# Editing a minibinder against a DinB-like protein

A strand-borne tryptophan, grouped with phenylalanines and a valine, marks the binding site on this DinB-like domain-containing protein from Acidobacteriaceae. The site also includes an N-terminal tail and a helical surface bearing acids and histidines. All structures here are predicted, and every binding outcome is inferred from them without measurement.

Target: MPTYTQPTDPALLNPAALVADLRAEVERASLYFASLDEATASQPLAPGKWCTRLTVGHLIDSAGNNLQRVVRLSIDESLELPGYQQNEWVTVQRYDLRPWTEIHELWRALNLHLAHVIAQINPAHLTRIWHFNEGDVTLGFIVEDYIAHLRHHLNALPGYRA

Starting binder, 79 residues: MREKFEEYYEYVKENNPGLYIFLKMVRKVLEENGYDEITEEELREAIERLKRIFEEIQGENPYMDEEEEEELIGYLFYN

Each variant edits the parent, the best binder so far, which stays in place unless a variant surpasses it.

## E32L+E55A+E60I

The binder's Glu32 hydrogen-bonds to target Thr3 and Thr5, Glu55 grazes Tyr84, and Glu60 hydrogen-bonds to Gln86 and His153. With all three replaced, the complex is predicted to form about as readily. Leu32 lies along target Thr3, Tyr4 and Thr5, Ala55 still grazes Tyr84, and Ile60 rests on Gln86. Nonpolar contact may offset the lost hydrogen bonds.

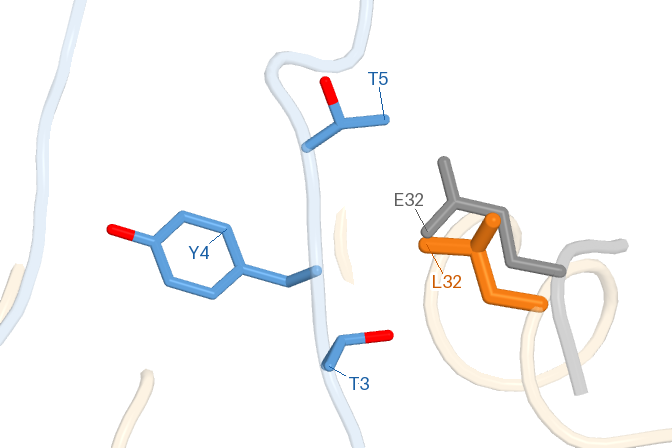
E32L beside target Thr3, Tyr4 and Thr5, with the old side chain gray, the new one orange and target residues blue. The close-ups each come from a single predicted structure, whose polar contacts are dashed; the text counts only contacts that most of the models share.

## I57V

Binder Ile57 sits against target Trp130, Phe132, Val137 and Phe141, its backbone bonded to Arg69. With I57V, the modelled binder appears to bind about as tightly. Valine, one carbon shorter, misses Val137 but keeps the rest, which seems sufficient in this parent.

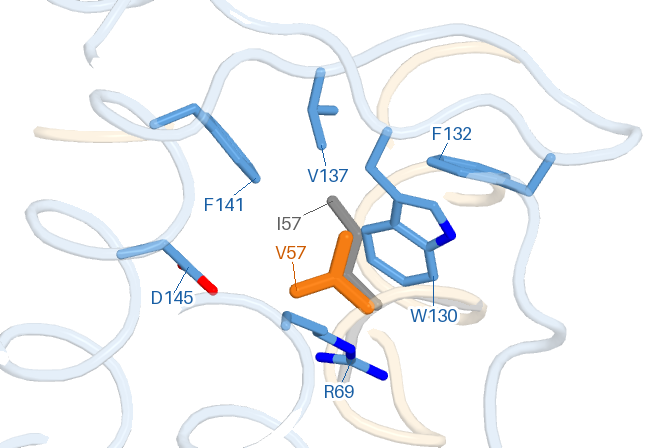
I57V among target Arg69, Trp130, Phe132, Val137, Phe141 and Asp145.

## Q58H

On helix 3, binder Gln58 hydrogen-bonds to target Asp145, touches His149 and bonds to Tyr84 through its backbone. Per the model, binding after Q58H moves sharply upward, and this becomes the parent. Histidine keeps the same partners, so contacts alone do not explain the gain; a less flexible side chain may help.

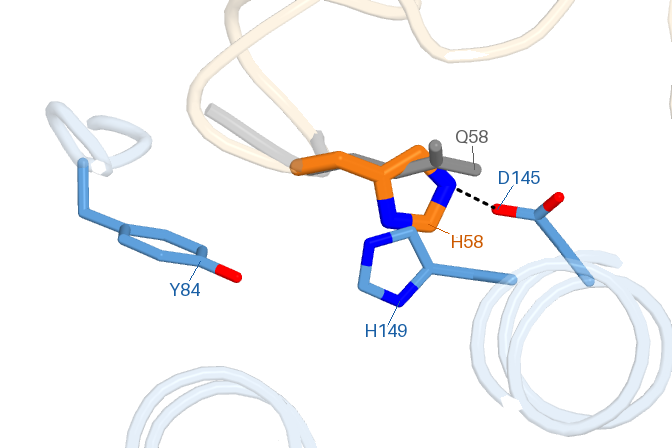
Q58H near target Tyr84, Asp145 and His149.

## R49K

Binder Arg49 hydrogen-bonds to the backbone of target Glu134. With R49K, predicted binding holds steady. Lysine keeps that bond and adds a salt bridge to Glu134, perhaps worth little in competition with water.

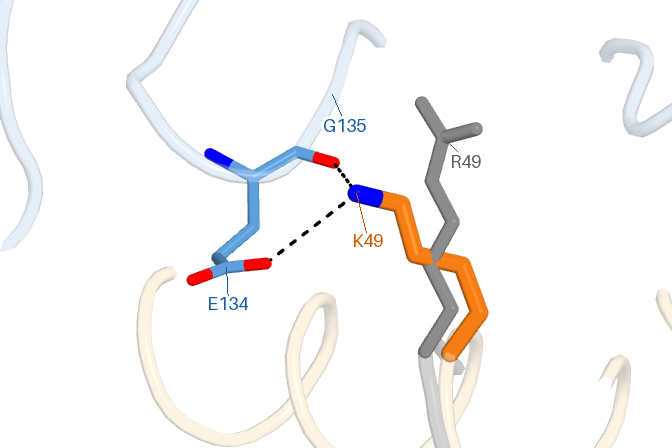
R49K near target Glu134 and Gly135.

## N33E

Binder Asn33, on helix 2, touches target Pro2 and hydrogen-bonds to the Thr3 backbone. If the binder takes N33E, the complex is expected to form about as readily. Glutamate keeps only the Pro2 contact, suggesting that the hydrogen bond is dispensable.

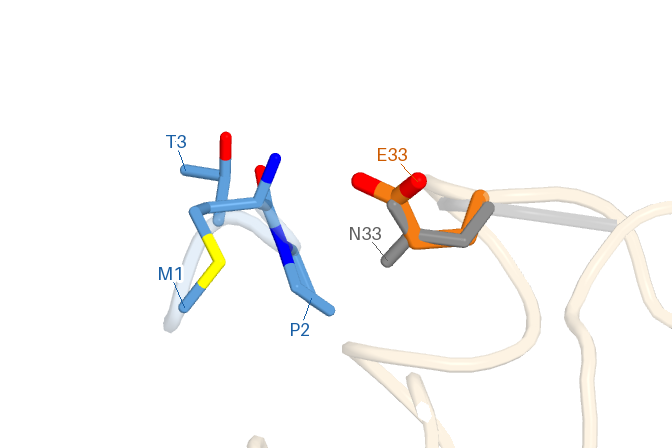
N33E beside target Met1, Pro2 and Thr3.

## L50E

Binder Leu50, on helix 3, rests against target Tyr4. With L50E, the binder appears in the model to bind less tightly. Glutamate finds no stable partner, and binder Asn33 and Arg49 lose their bonds to the target backbone. A charge probably suits this nonpolar spot poorly.

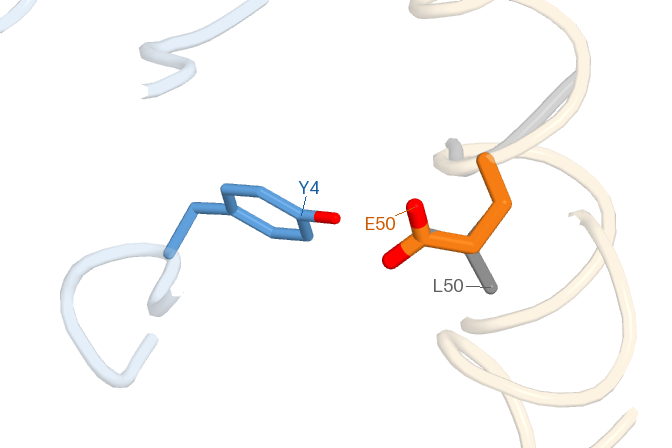
L50E near target Tyr4.

## G18S+K28Y+E56A

The binder's Gly18 has no stable contact, and Lys28 touches target Pro7. Glu56 hydrogen-bonds along the target backbone at Gly83, Asn133 and Glu134, but lies near Glu134's negative charge. Per the model, binding after these edits moves upward, and all three carry forward.

Ser18 grazes target His152, Tyr28 covers Gln6 and Pro7, and Ala56 nestles against Phe132 and Glu134, keeping a backbone bond to Tyr84. Reduced repulsion and broader tail coverage are both plausible causes, but no edit is isolated.

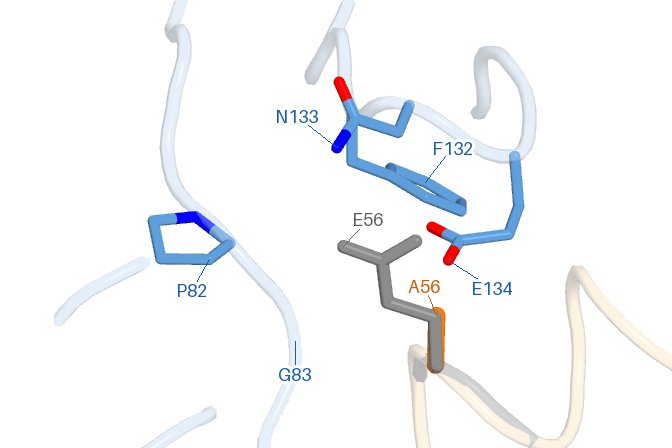
E56A near target Pro82, Gly83, Phe132, Asn133 and Glu134.

## M25Y

Binder Met25 fits among target Tyr4, Gln6 and Phe141. With M25Y, computed binding weakens greatly. Tyrosine keeps both aromatic partners but loses Gln6, while binder Ile21 parts from target Phe141 and Asp145. The rigid ring probably crowds a space that flexible methionine fits.

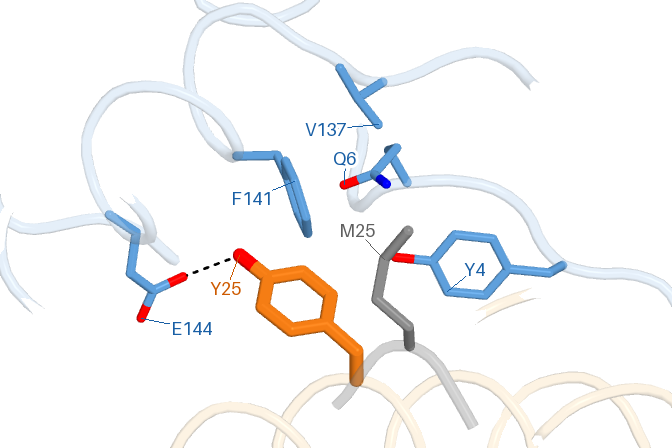
M25Y among target Tyr4, Gln6, Val137, Phe141 and Glu144.

## V29M+I53N+Y63H

The binder's Val29 touches target Tyr4, Ile53 spans Tyr4, Phe132, Glu134 and Gly135, and Tyr63 hydrogen-bonds to Asp145 and the His149 backbone. With these edits, the complex is predicted to form far less readily.

Met29 adds contact with target Pro2, Asn53 hydrogen-bonds to Tyr4 but otherwise touches only Phe132, and His63 retains only Asp145. A polar residue between aromatic rings is a likely cost, though any of the edits could contribute.

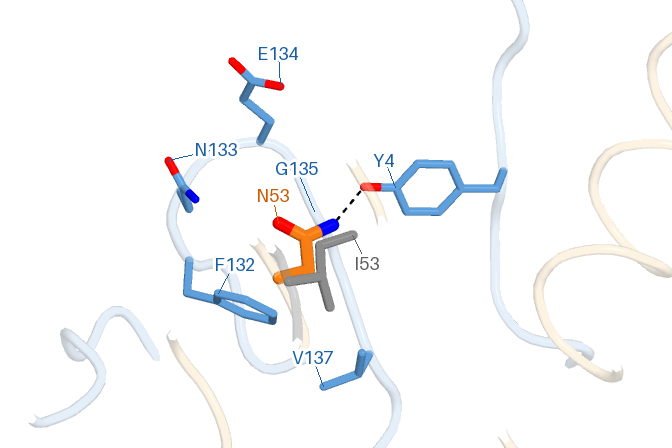
I53N near target Tyr4, Phe132, Asn133, Glu134, Gly135 and Val137.

## H58D

The binder's His58 hydrogen-bonds to target Asp145, touches His149 and bonds to Tyr84 through its backbone. With H58D, the modelled binder appears to bind more tightly, and it becomes the parent. Aspartate keeps the Tyr84 and His149 contacts, and binder Ile57 regains target Val137. Yet the Asp145 hydrogen bond gives way to neighbouring like charges, so the gain has no clear explanation in the contacts.

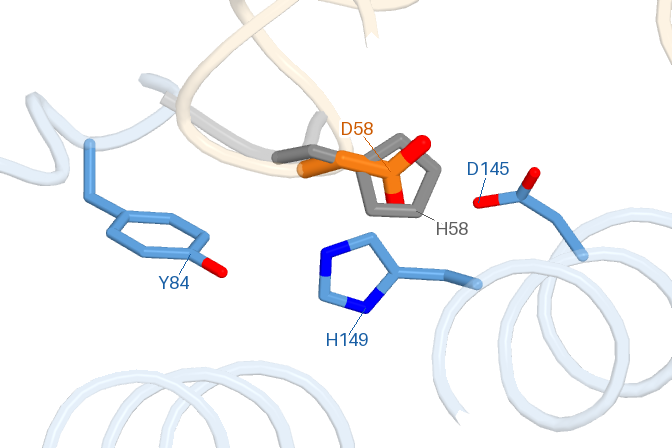
H58D near target Tyr84, Asp145 and His149.

## I21E+E55N+D58E

The binder's Ile21 lies across target Phe141, Glu144, Asp145 and Ala148. Glu55 grazes Tyr84, and Asp58 meets Tyr84 and His149. Per the model, binding after these edits moves steeply downward.

Glu21 shifts to target Arg151, Asn55 loses contact, and Glu58 hydrogen-bonds to Ser62, Asn66 and Tyr84. Binder Lys24 loses its salt bridge to target Glu144. Placing an acid against a partly nonpolar, partly acidic surface may displace helix 2, but I21E is not tested alone.

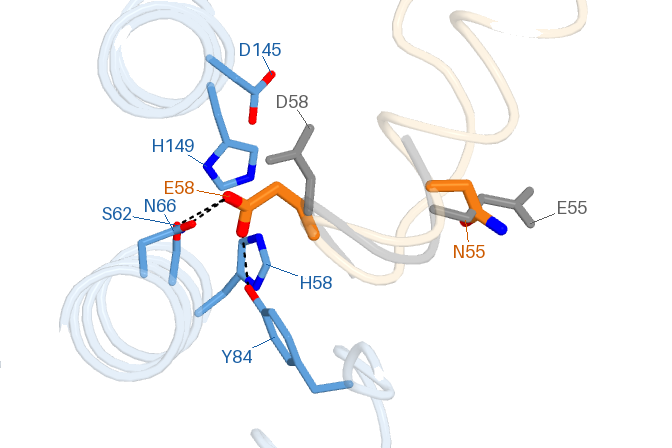
D58E and E55N near target His58, Ser62, Asn66, Tyr84, Asp145 and His149.

## N61E

Binder Asn61, in the loop after helix 3, has no stable target contact. With N61E, predicted binding weakens greatly. Glutamate finds no partner either, but binder Pro62 loses its hold on target His149 and His152. Asparagine may support the loop shape that positions the proline.

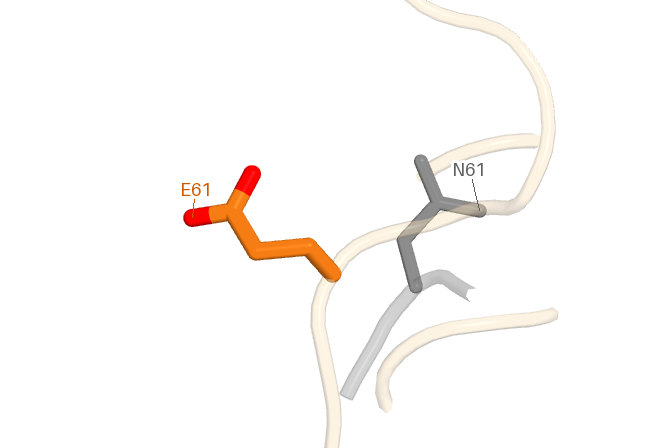
N61E, with no target residue close enough to draw.

## I57M

In this parent, binder Ile57 touches target Trp130, Phe132 and Val137, its backbone bonded to Arg69. If the binder takes I57M, the complex is expected to form less readily. Methionine reaches Phe141 and Asp145 but leaves Phe132, and binder Ala56 loses its backbone bond to target Tyr84. The longer, unbranched chain may seat the helix end less well.

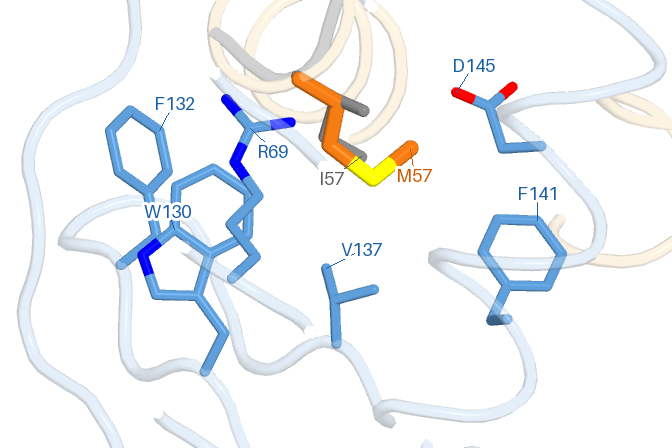
I57M among target Arg69, Trp130, Phe132, Val137, Phe141 and Asp145.

## I57R

Binder Ile57 again starts in the hydrophobic pocket at target Trp130. With I57R, the binder appears in the model to bind far less tightly. No reliable bound arrangement emerges, so new contacts cannot be assigned. A large cation presumably suits neither the pocket nor nearby target Arg69.

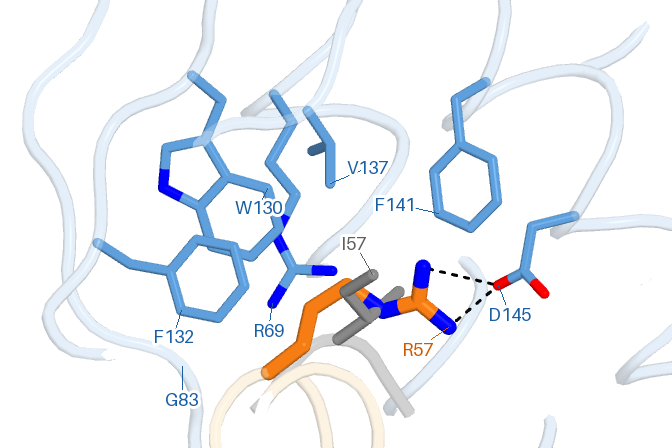
I57R with target Arg69, Gly83, Trp130, Phe132, Val137, Phe141 and Asp145.

## I57V in the Asp58 parent

The isoleucine touching target Trp130, Phe132 and Val137 is shortened again. Per the model, binding after I57V moves steeply downward. Valine trades Val137 for Phe141, while binder Ile21 loses target Phe141 and Asp145, and binder Ile38 loses target Pro2. The same edit was neutral earlier, so the intervening edits may have made the fit more dependent on isoleucine.

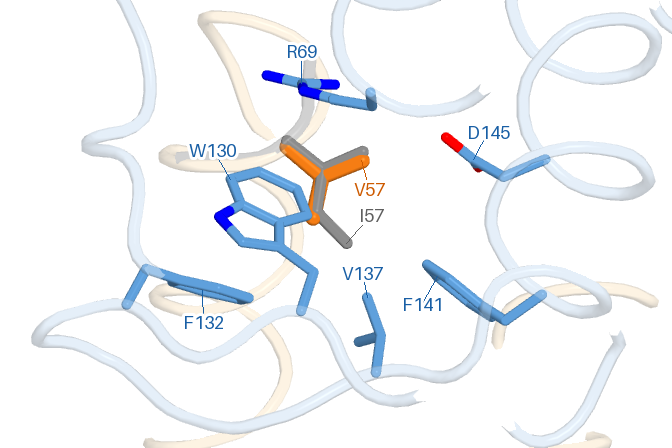
I57V among target Arg69, Trp130, Phe132, Val137, Phe141 and Asp145.

## E60L

Binder Glu60 rests on target Gln86 and hydrogen-bonds to it. With E60L, computed binding weakens greatly. Leucine keeps the contact without the bond, and binder Ala56 and Pro62 lose backbone bonds to target Tyr84 and His152, respectively. Ile60 was tolerated alongside other edits in the starting binder, so a disturbance of this parent's loop is likelier than a strict need for glutamate.

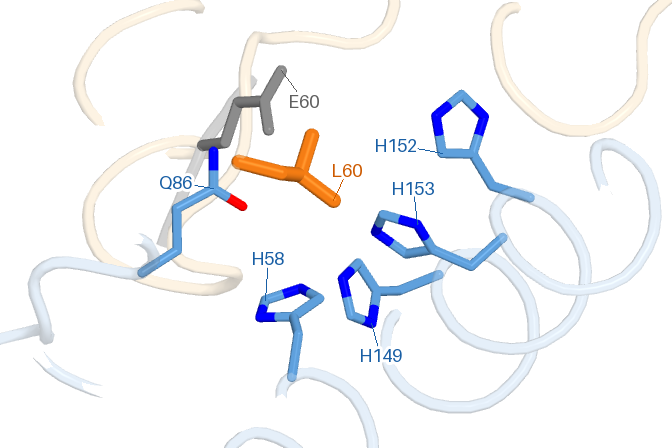
E60L near target His58, Gln86, His149, His152 and His153.

## The best design

The best binder carries G18S+K28Y+E56A+Q58D, reaching Asp58 by way of histidine. Its interface is confidently modelled, and its predicted binding is far better than the starting binder's.

Final binder: MREKFEEYYEYVKENNPSLYIFLKMVRYVLEENGYDEITEEELREAIERLKRIFEAIDGENPYMDEEEEEELIGYLFYN

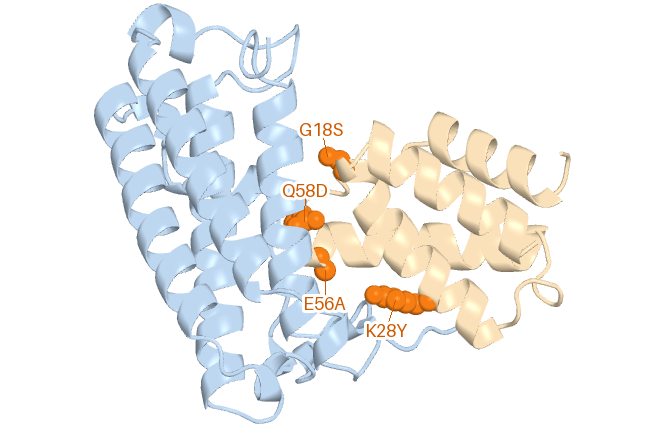
The final complex, with the target pale blue, the binder pale orange and side chains that differ from the start as orange spheres.

## What the target wants

The predictions favor a well-fitted hydrophobic centre: binder Ile57 against target Trp130, Phe132 and Val137, binder Met25 between target Tyr4 and Phe141, and nonpolar Leu50 on the binder. Binder Ile21 and Ile53 also look worth keeping, though they were changed only in combinations.

At binder position 58, beside target Tyr84 and His149, the predictions prefer aspartate, then histidine, to glutamine. Binder Ser18, Tyr28 and Ala56 are favored as a set. In the binder's loop, Glu60 and Asn61 appear to keep Pro62 against the target's histidines, while Tyr63 bonds to target Asp145. Binder positions 33 and 49 tolerate the polar swaps tried.

The predictions argue against charges at binder positions 50 and 57, tyrosine at 25, glutamate at 61 and leucine at 60. In the final design they also disfavor methionine or valine at 57, even though an earlier parent tolerates valine.